# Design review: a minibinder against a Sordariomycetes SCP domain-containing protein

The binder covered an exposed strand edge on an SCP domain-containing protein from Sordariomycetes, along with the neighbouring loops and helices. All structures and changes in binding described here came from computation, not from experiment.

Target sequence: MTPDQQKGLQVQNDGRKGKNLKPLEWDQKLCQEAQKWADHLAKDVGHMEHSKGDQRPNQGENLFWGWAQPGPYKDPYANAAHSWMNEASKYHGEKIGEGNFADFGHYTQCMWHSTTKVGMASATDKKGGVFVVGRYSPPGNWSGQKPY

Starting binder, 82 residues: RIERFRLDLGGGRILEVELRVHDDGDRISLEVRSARVFRADDPANSIRLRMRDRDAVFRADGRSFRLMVAPDGNSPSIILNL

A model of the two together, with the target as the first chain:
């Protein structure tokens, strides 16, 4: 792990510790699959788009895109993790499928009690923006359930 | 100065963000003048986003997005989550 990747993991695990959840383990296979999708977004797609379920079997997925002036966008893993975890202030104990999922759905995946592994990867697009892909196994955000 | 950024959301949808860039010599800060979503083939028919503290959640083609304009600092930035 690079220092920024270590920070991206630690941001999520600090939040999990605050809710008495087991820390996520950094998983190289999830990183490799995240990298394939990040490269695809940067080279082929040009915008954020979730992979389909058959392109990430048994995985949850968080996406982030960042761009800075002047570039390059610094610390993409730490900033992606912070952006996802900052949704905590919008989460008020809803079950998945209730409330506005867009307000808190990244946070609930990061905080999903049964998720044990995470992998993250990034790729820079032609505009100098950075895609970050987070992959989580087992997947979270099951309808009718809460993250903790 | 005024900076415009157009971001392709996929599905023929464009997010346009207009920023006023303030440079006081001490720091650079951003003011969101407008944020709009429109079809690339019909830009005059846009939906204006209501920003709350540099943050907006919006939907396009059944997908939910979160736009955040980073706070003041040495390198102002635009963040988009999906």

At the start, binder strand 6 paired with the target edge: P76, I78 and L80 made backbone hydrogen bonds with target Q69, W67 and W65, respectively. Binder F5 and L7, in strand 1, lay against those tryptophans. Each variant mutated the incumbent, the best binder so far, and was compared with it. Residues below are the binder's unless marked as the target's.

## 1. F5Y, L9F and I78Q

F5 rested on target W67, L9 grazed target H47 and M48, and I78 paired with target W67. Binding under these mutations was predicted to be impaired, and no reliable pose emerged. A polar glutamine may suit the aromatic edge poorly, but the effects could not be separated.

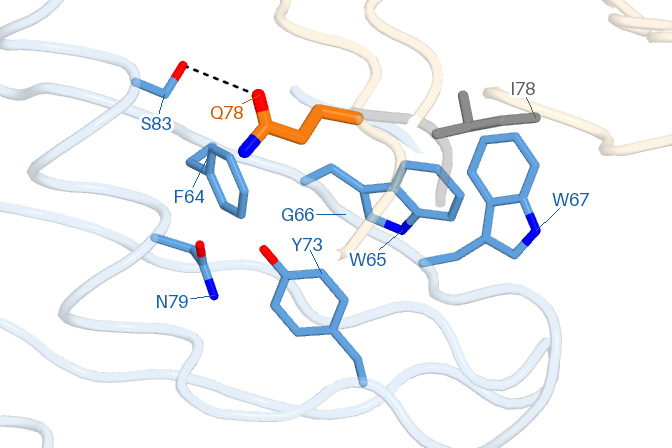
I78Q near target W65 and W67, with the old side chain gray, the new one orange and target residues blue. Here and below, any dashes link polar atoms that lie close in one sampled model; the description keeps to bonds found in a majority of the models.

## 2. S64I

S64, in strand 5, only brushed target A102. Given S64I, predicted binding stayed level. The variant's placement was uncertain, leaving no evidence that the larger hydrophobic side chain found a partner.

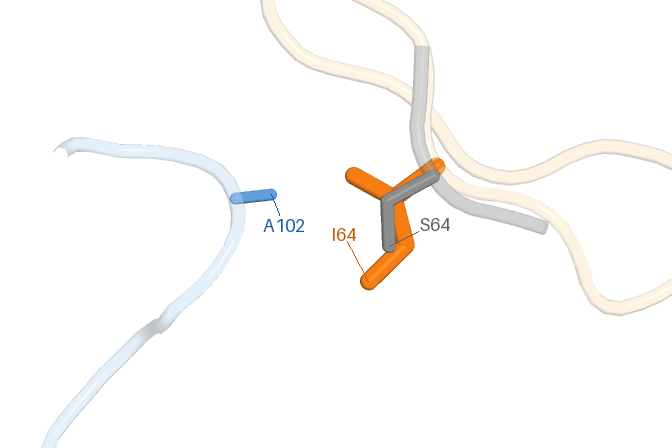
S64I beside target A102.

## 3. F5N, S64G and R66Y

F5 lay on target W67, and S64 near target A102. R66 formed a salt bridge with target E87 and a hydrogen bond to the target D103 backbone, close to the like charge of target K90. The computed advantage went to the incumbent, and the variant had no dependable pose. Losing the ring or the charge could have hurt, as could glycine's flexibility within a strand.

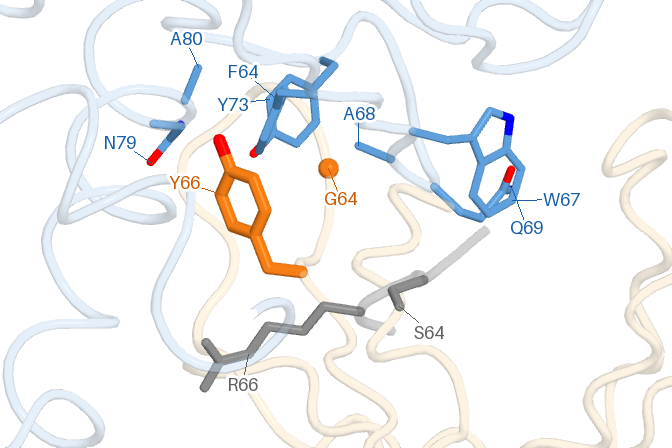
R66Y and S64G laid onto the earlier pose, with target F64, W67 and Y73.

## 4. D8S

D8, in strand 1, lightly touched target G46 and H47. Carrying D8S, the binder was predicted to bind like the incumbent, which was retained. Serine kept the same faint contact, and L80 gained packing on target W65. The negative charge seemed dispensable.

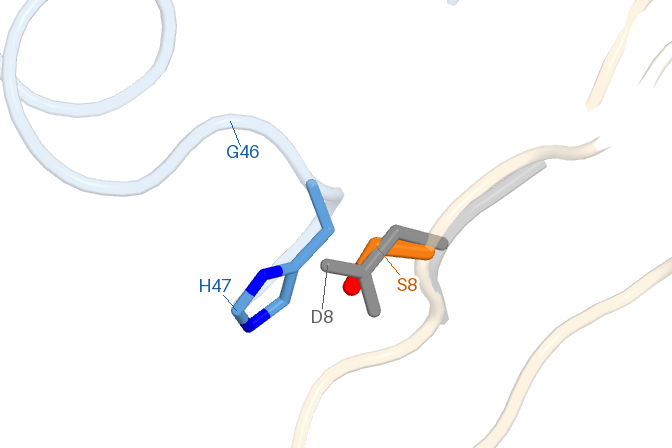
D8S beside target G46 and H47.

## 5. F5W, V57H and M68Q

F5 sat against target W67, V57 skimmed target N100, A102 and D103, and M68 skimmed target S83. Modelled binding under this combination was impaired. With no trustworthy pose, crowding by the larger ring remained only one possible cause.

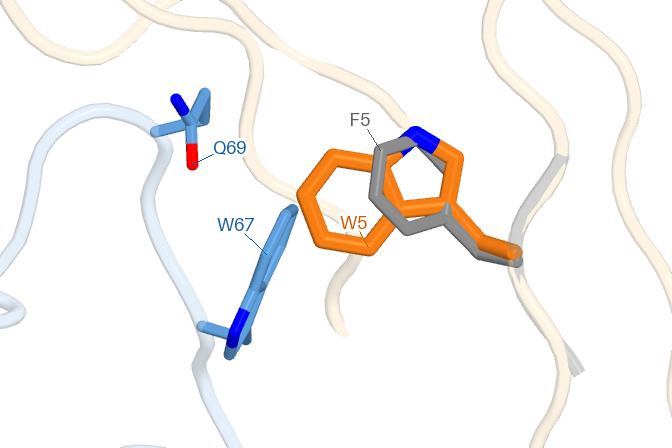
F5W laid onto the earlier pose, with target W67 and Q69.

## 6. L80R

L80 shared backbone hydrogen bonding with target W65. Given L80R, predicted binding dropped, and the complex could not be modelled with confidence. Arginine can make the same backbone bonds, so its long, charged side chain was the likely misfit beside the tryptophan.

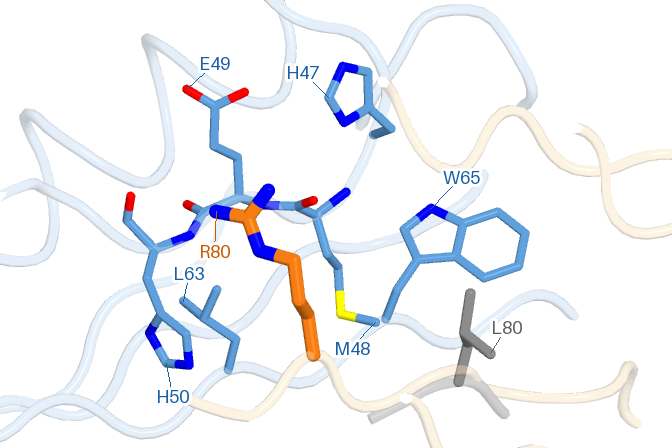
L80R laid onto the earlier pose, with target M48, H50, L63 and W65.

## 7. M68F

M68, in strand 5, made slight contact with target S83. M68F and the incumbent tied in predicted binding. The pose was too uncertain to show where the ring went.

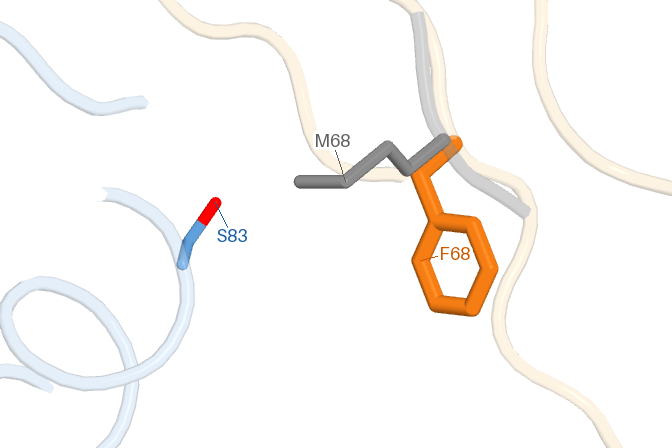
M68F beside target S83.

## 8. R63I

R63, also in strand 5, grazed target H47 and M48. Carrying R63I, the binder was expected to bind about as well as the incumbent. Its charge may have mattered little, though the pose was again unreliable. The starting design remained the incumbent.

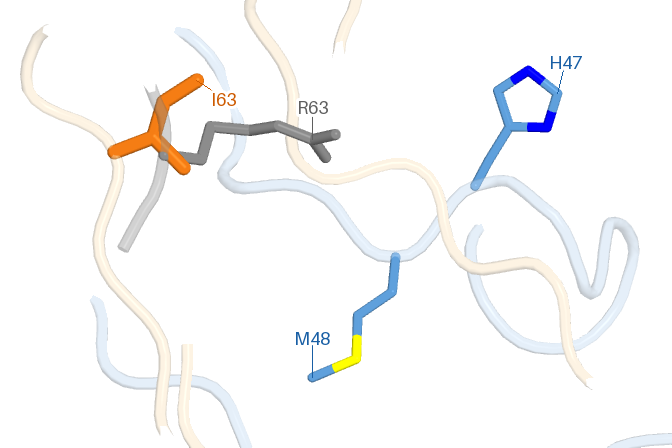
R63I beside target H47 and M48.

## 9. S75T

S75, in strand 6, brushed target A68 and Q69. Predicted binding under S75T was improved, and this variant became the incumbent. Threonine touched the same residues just as lightly, while L80 gained packing on target W65. Its β-branched side chain may have steadied the strand, but the contacts did not settle the cause.

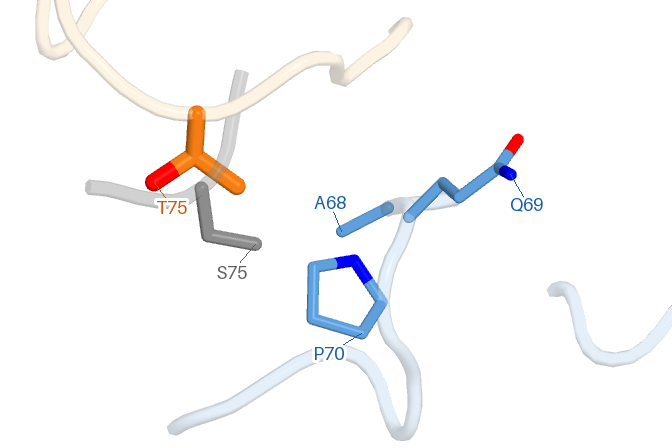
S75T with target A68, Q69 and P70.

## 10. D8N

In the incumbent, D8 packed against target H47. Given D8N, computed binding stayed level, and aspartate was kept. Asparagine only grazed target G46 and H47. As with serine, removing the charge appeared to cost little.

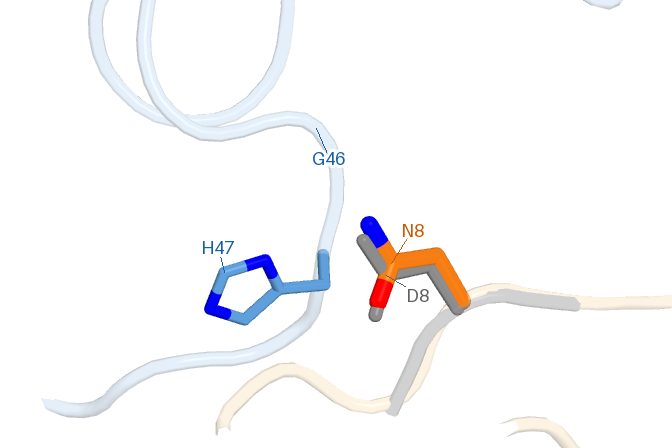
D8N beside target G46 and H47.

## 11. N81T

N81, near the end of strand 6, hydrogen-bonded to target S83 and lay against target H106. The predicted advantage went to N81T by a wide margin, making it the incumbent. Threonine gave up the hydrogen bond and packed on target F64. Its methyl group probably suited that aromatic surface better than an amide did, and its preference for strands may have helped.

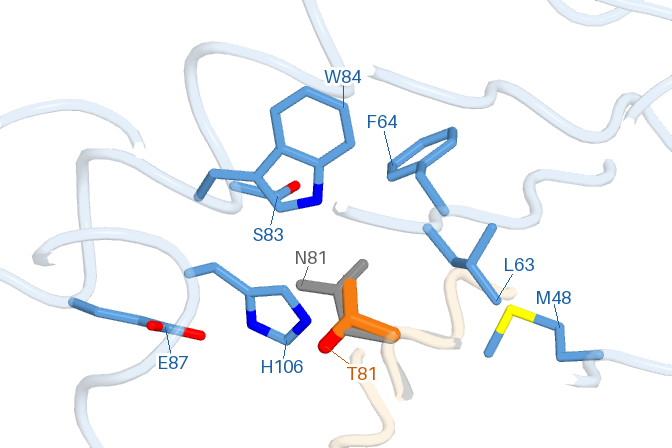
N81T among target F64, S83, W84 and H106.

## 12. D72N

D72, in strand 5, had no consistent contact with the target. Carrying D72N, the binder was predicted to bind far better and became the new incumbent.

Asparagine packed on target A68, Y73 and K74 and hydrogen-bonded to the target K74 backbone. R4 and F5 reached target Q69, and T75 settled on target A68, although I79 left target Y73. A neutral amide is cheaper to bury than a carboxylate and can donate a hydrogen bond, which plausibly let it nestle against this loop.

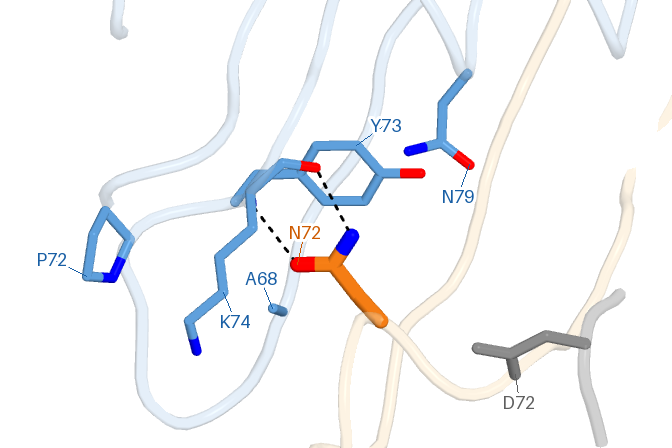
D72N, with the old binder laid onto the new pose, near target A68, Y73 and K74.

## 13. T75S, P76H and T81N

T75 packed on target A68, Q69 and P70, P76 paired with target Q69, and T81 rested on target F64. Predicted binding under these mutations was severely impaired.

Serine kept only target P70, histidine retained the pairing and added contacts with target Q69, and asparagine returned to target S83 and H106. R4 and F5 lost target Q69, and I78 lost its packing on target W65. Reversing N81T was a likely contributor, given variant 11, but the other mutations could have shared the blame.

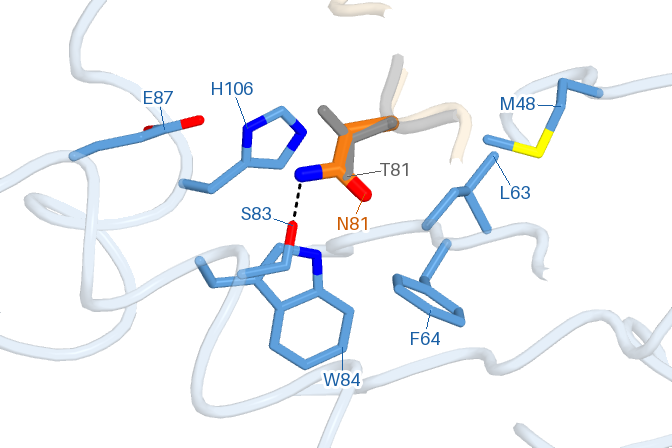
T81N among target F64, S83, W84 and H106.

## 14. L7A, A56V and T75S

L7 lay on target W65, A56 in strand 4 had no lasting target contact, and T75 touched target A68, Q69 and P70. Given these mutations, predicted binding rose, and all were carried into the new incumbent.

Alanine still packed on target W65, and valine made no regular contact. Serine packed on target P70 and hydrogen-bonded to its backbone, while R66 regained its salt bridge with target E87. No single mutation could be credited, but threonine at 75 was evidently not essential in this setting.

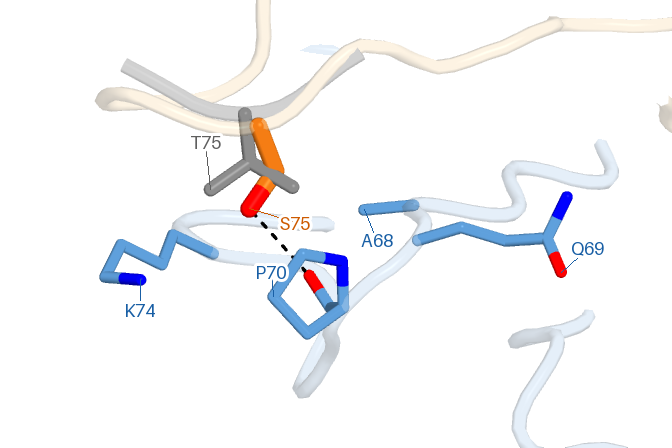
T75S with target A68, Q69, P70 and K74.

## 15. G10S

G10, in strand 1, skimmed target H47. Against G10S, the incumbent held a large computed advantage.

Serine found no stable contact, and the binder shifted. R4 and F5 lost target Q69 and A7 lost target W65. Instead, F5 moved onto target W65, and E3 packed on target W67 and formed a salt bridge with target K127. Glycine may have allowed a backbone shape that held strand 1 in place.

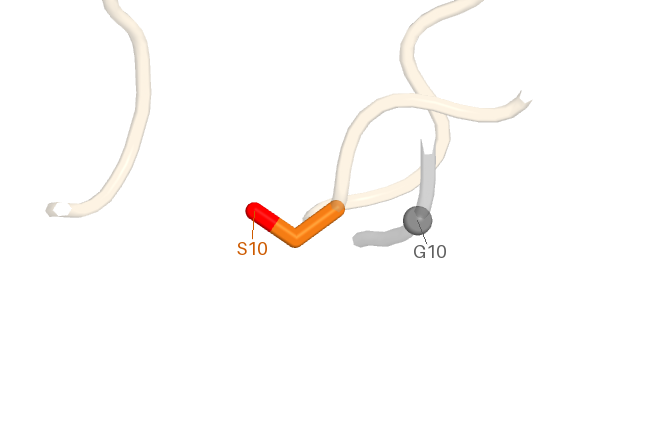
G10S, with the old binder laid onto the new pose and no target residue near enough to draw.

## 16. S75D

S75 packed on target P70 and hydrogen-bonded to its backbone. Carrying S75D, the binder was modelled to bind like the incumbent, so serine stayed. Aspartate packed on target Q69, hydrogen-bonded to the target G71 backbone and formed a salt bridge with target K74. R66 switched from target E87 to target D103, away from target K90. The new contacts may merely have offset those lost.

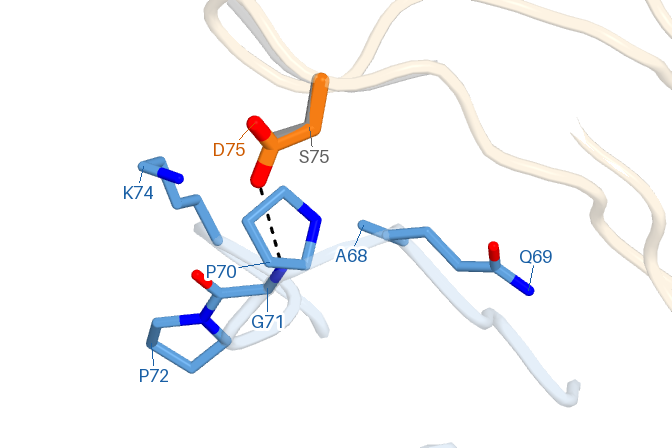
S75D with target Q69, P70, G71 and K74.

## 17. V57A

V57, in strand 4, brushed target A102 and D103. Predicted binding under V57A was preserved, and the incumbent stood. Alanine lost that faint contact, and R66 again traded target E87 for target D103. The valine apparently contributed little.

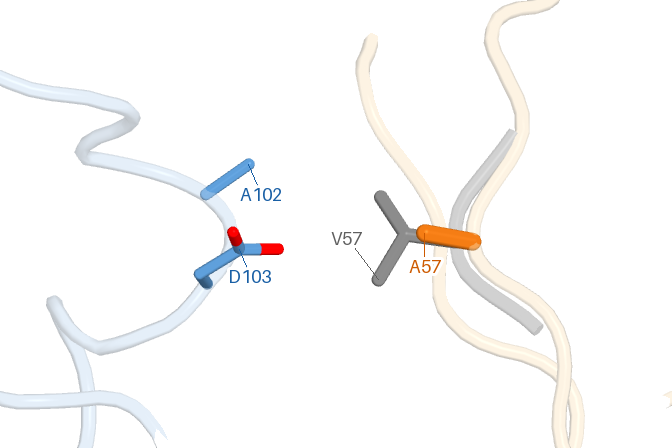
V57A beside target A102 and D103.

## 18. R6F, M68Y and I79Q

The R6 backbone hydrogen-bonded to target K127, M68 packed on target S83, and I79 on target F64. Given these mutations, predicted binding dropped sharply.

Phenylalanine only grazed target W67, and tyrosine had no persistent contact. Glutamine still touched target F64 and added packing and a hydrogen bond with target Y73. T81 gained target W84 and L82 paired with target L63, but R4 lost target Q69 and D8 lost target H47. A loosened strand 1 or a polar group beside target F64 could have outweighed the gains; neither was tested alone.

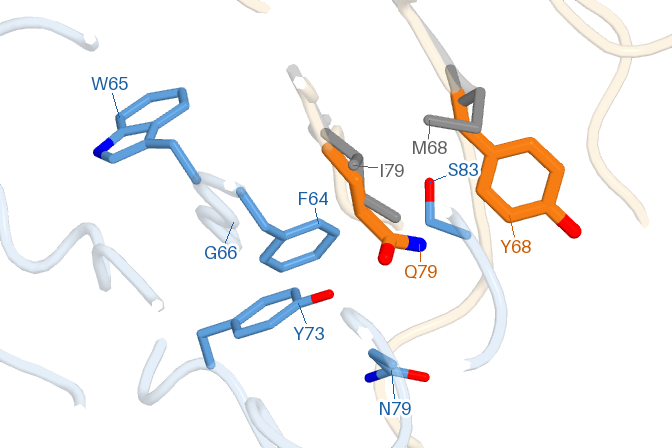
I79Q and M68Y with target F64, Y73, N79 and S83.

## The resulting design and what the target wants

Variant 14 was the best overall, with a confidently modelled interface and predicted binding far better than the start's. Its net mutations were L7A, A56V, D72N and N81T, position 75 having returned to serine.

Final binder: RIERFRADLGGGRILEVELRVHDDGDRISLEVRSARVFRADDPANSIRLRMRDRDVVFRADGRSFRLMVAPNGNSPSIILTL

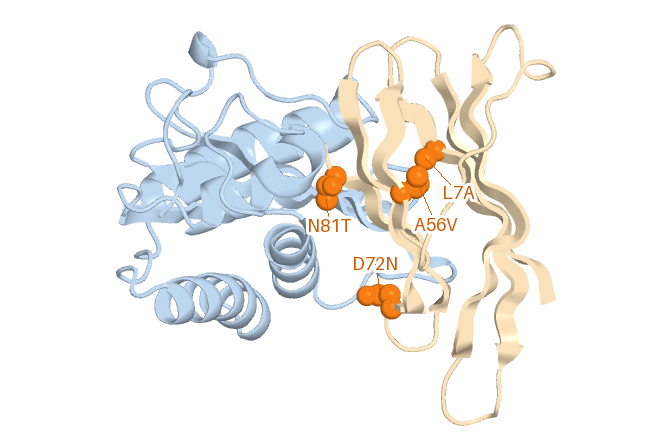
The final complex, target pale blue and binder pale orange, with side chains that differ from the start as orange spheres.

The predictions favored a binder strand paired with target W65, W67 and Q69, with hydrophobic I78, I79 and L80 against the aromatic edge and L82 against the target M48–H50 loop. The clearest preferences were threonine at 81, facing target F64, and a neutral amide at 72, against target Y73 and K74.

The favored design also kept F5 on target W67, R66 within reach of an acidic target residue, and a small polar side chain at 75, though the evidence for F5 and R66 came only from combined mutations. Alanine sufficed at 7, and positions 8 and 57 tolerated the changes tried.

The predictions argued against arginine at 80, serine in place of G10 and, less certainly, glutamine at 78 or 79. New hydrogen bonds and salt bridges did not guarantee a predicted gain, and every large loss coincided with strand 1 losing contact with target Q69.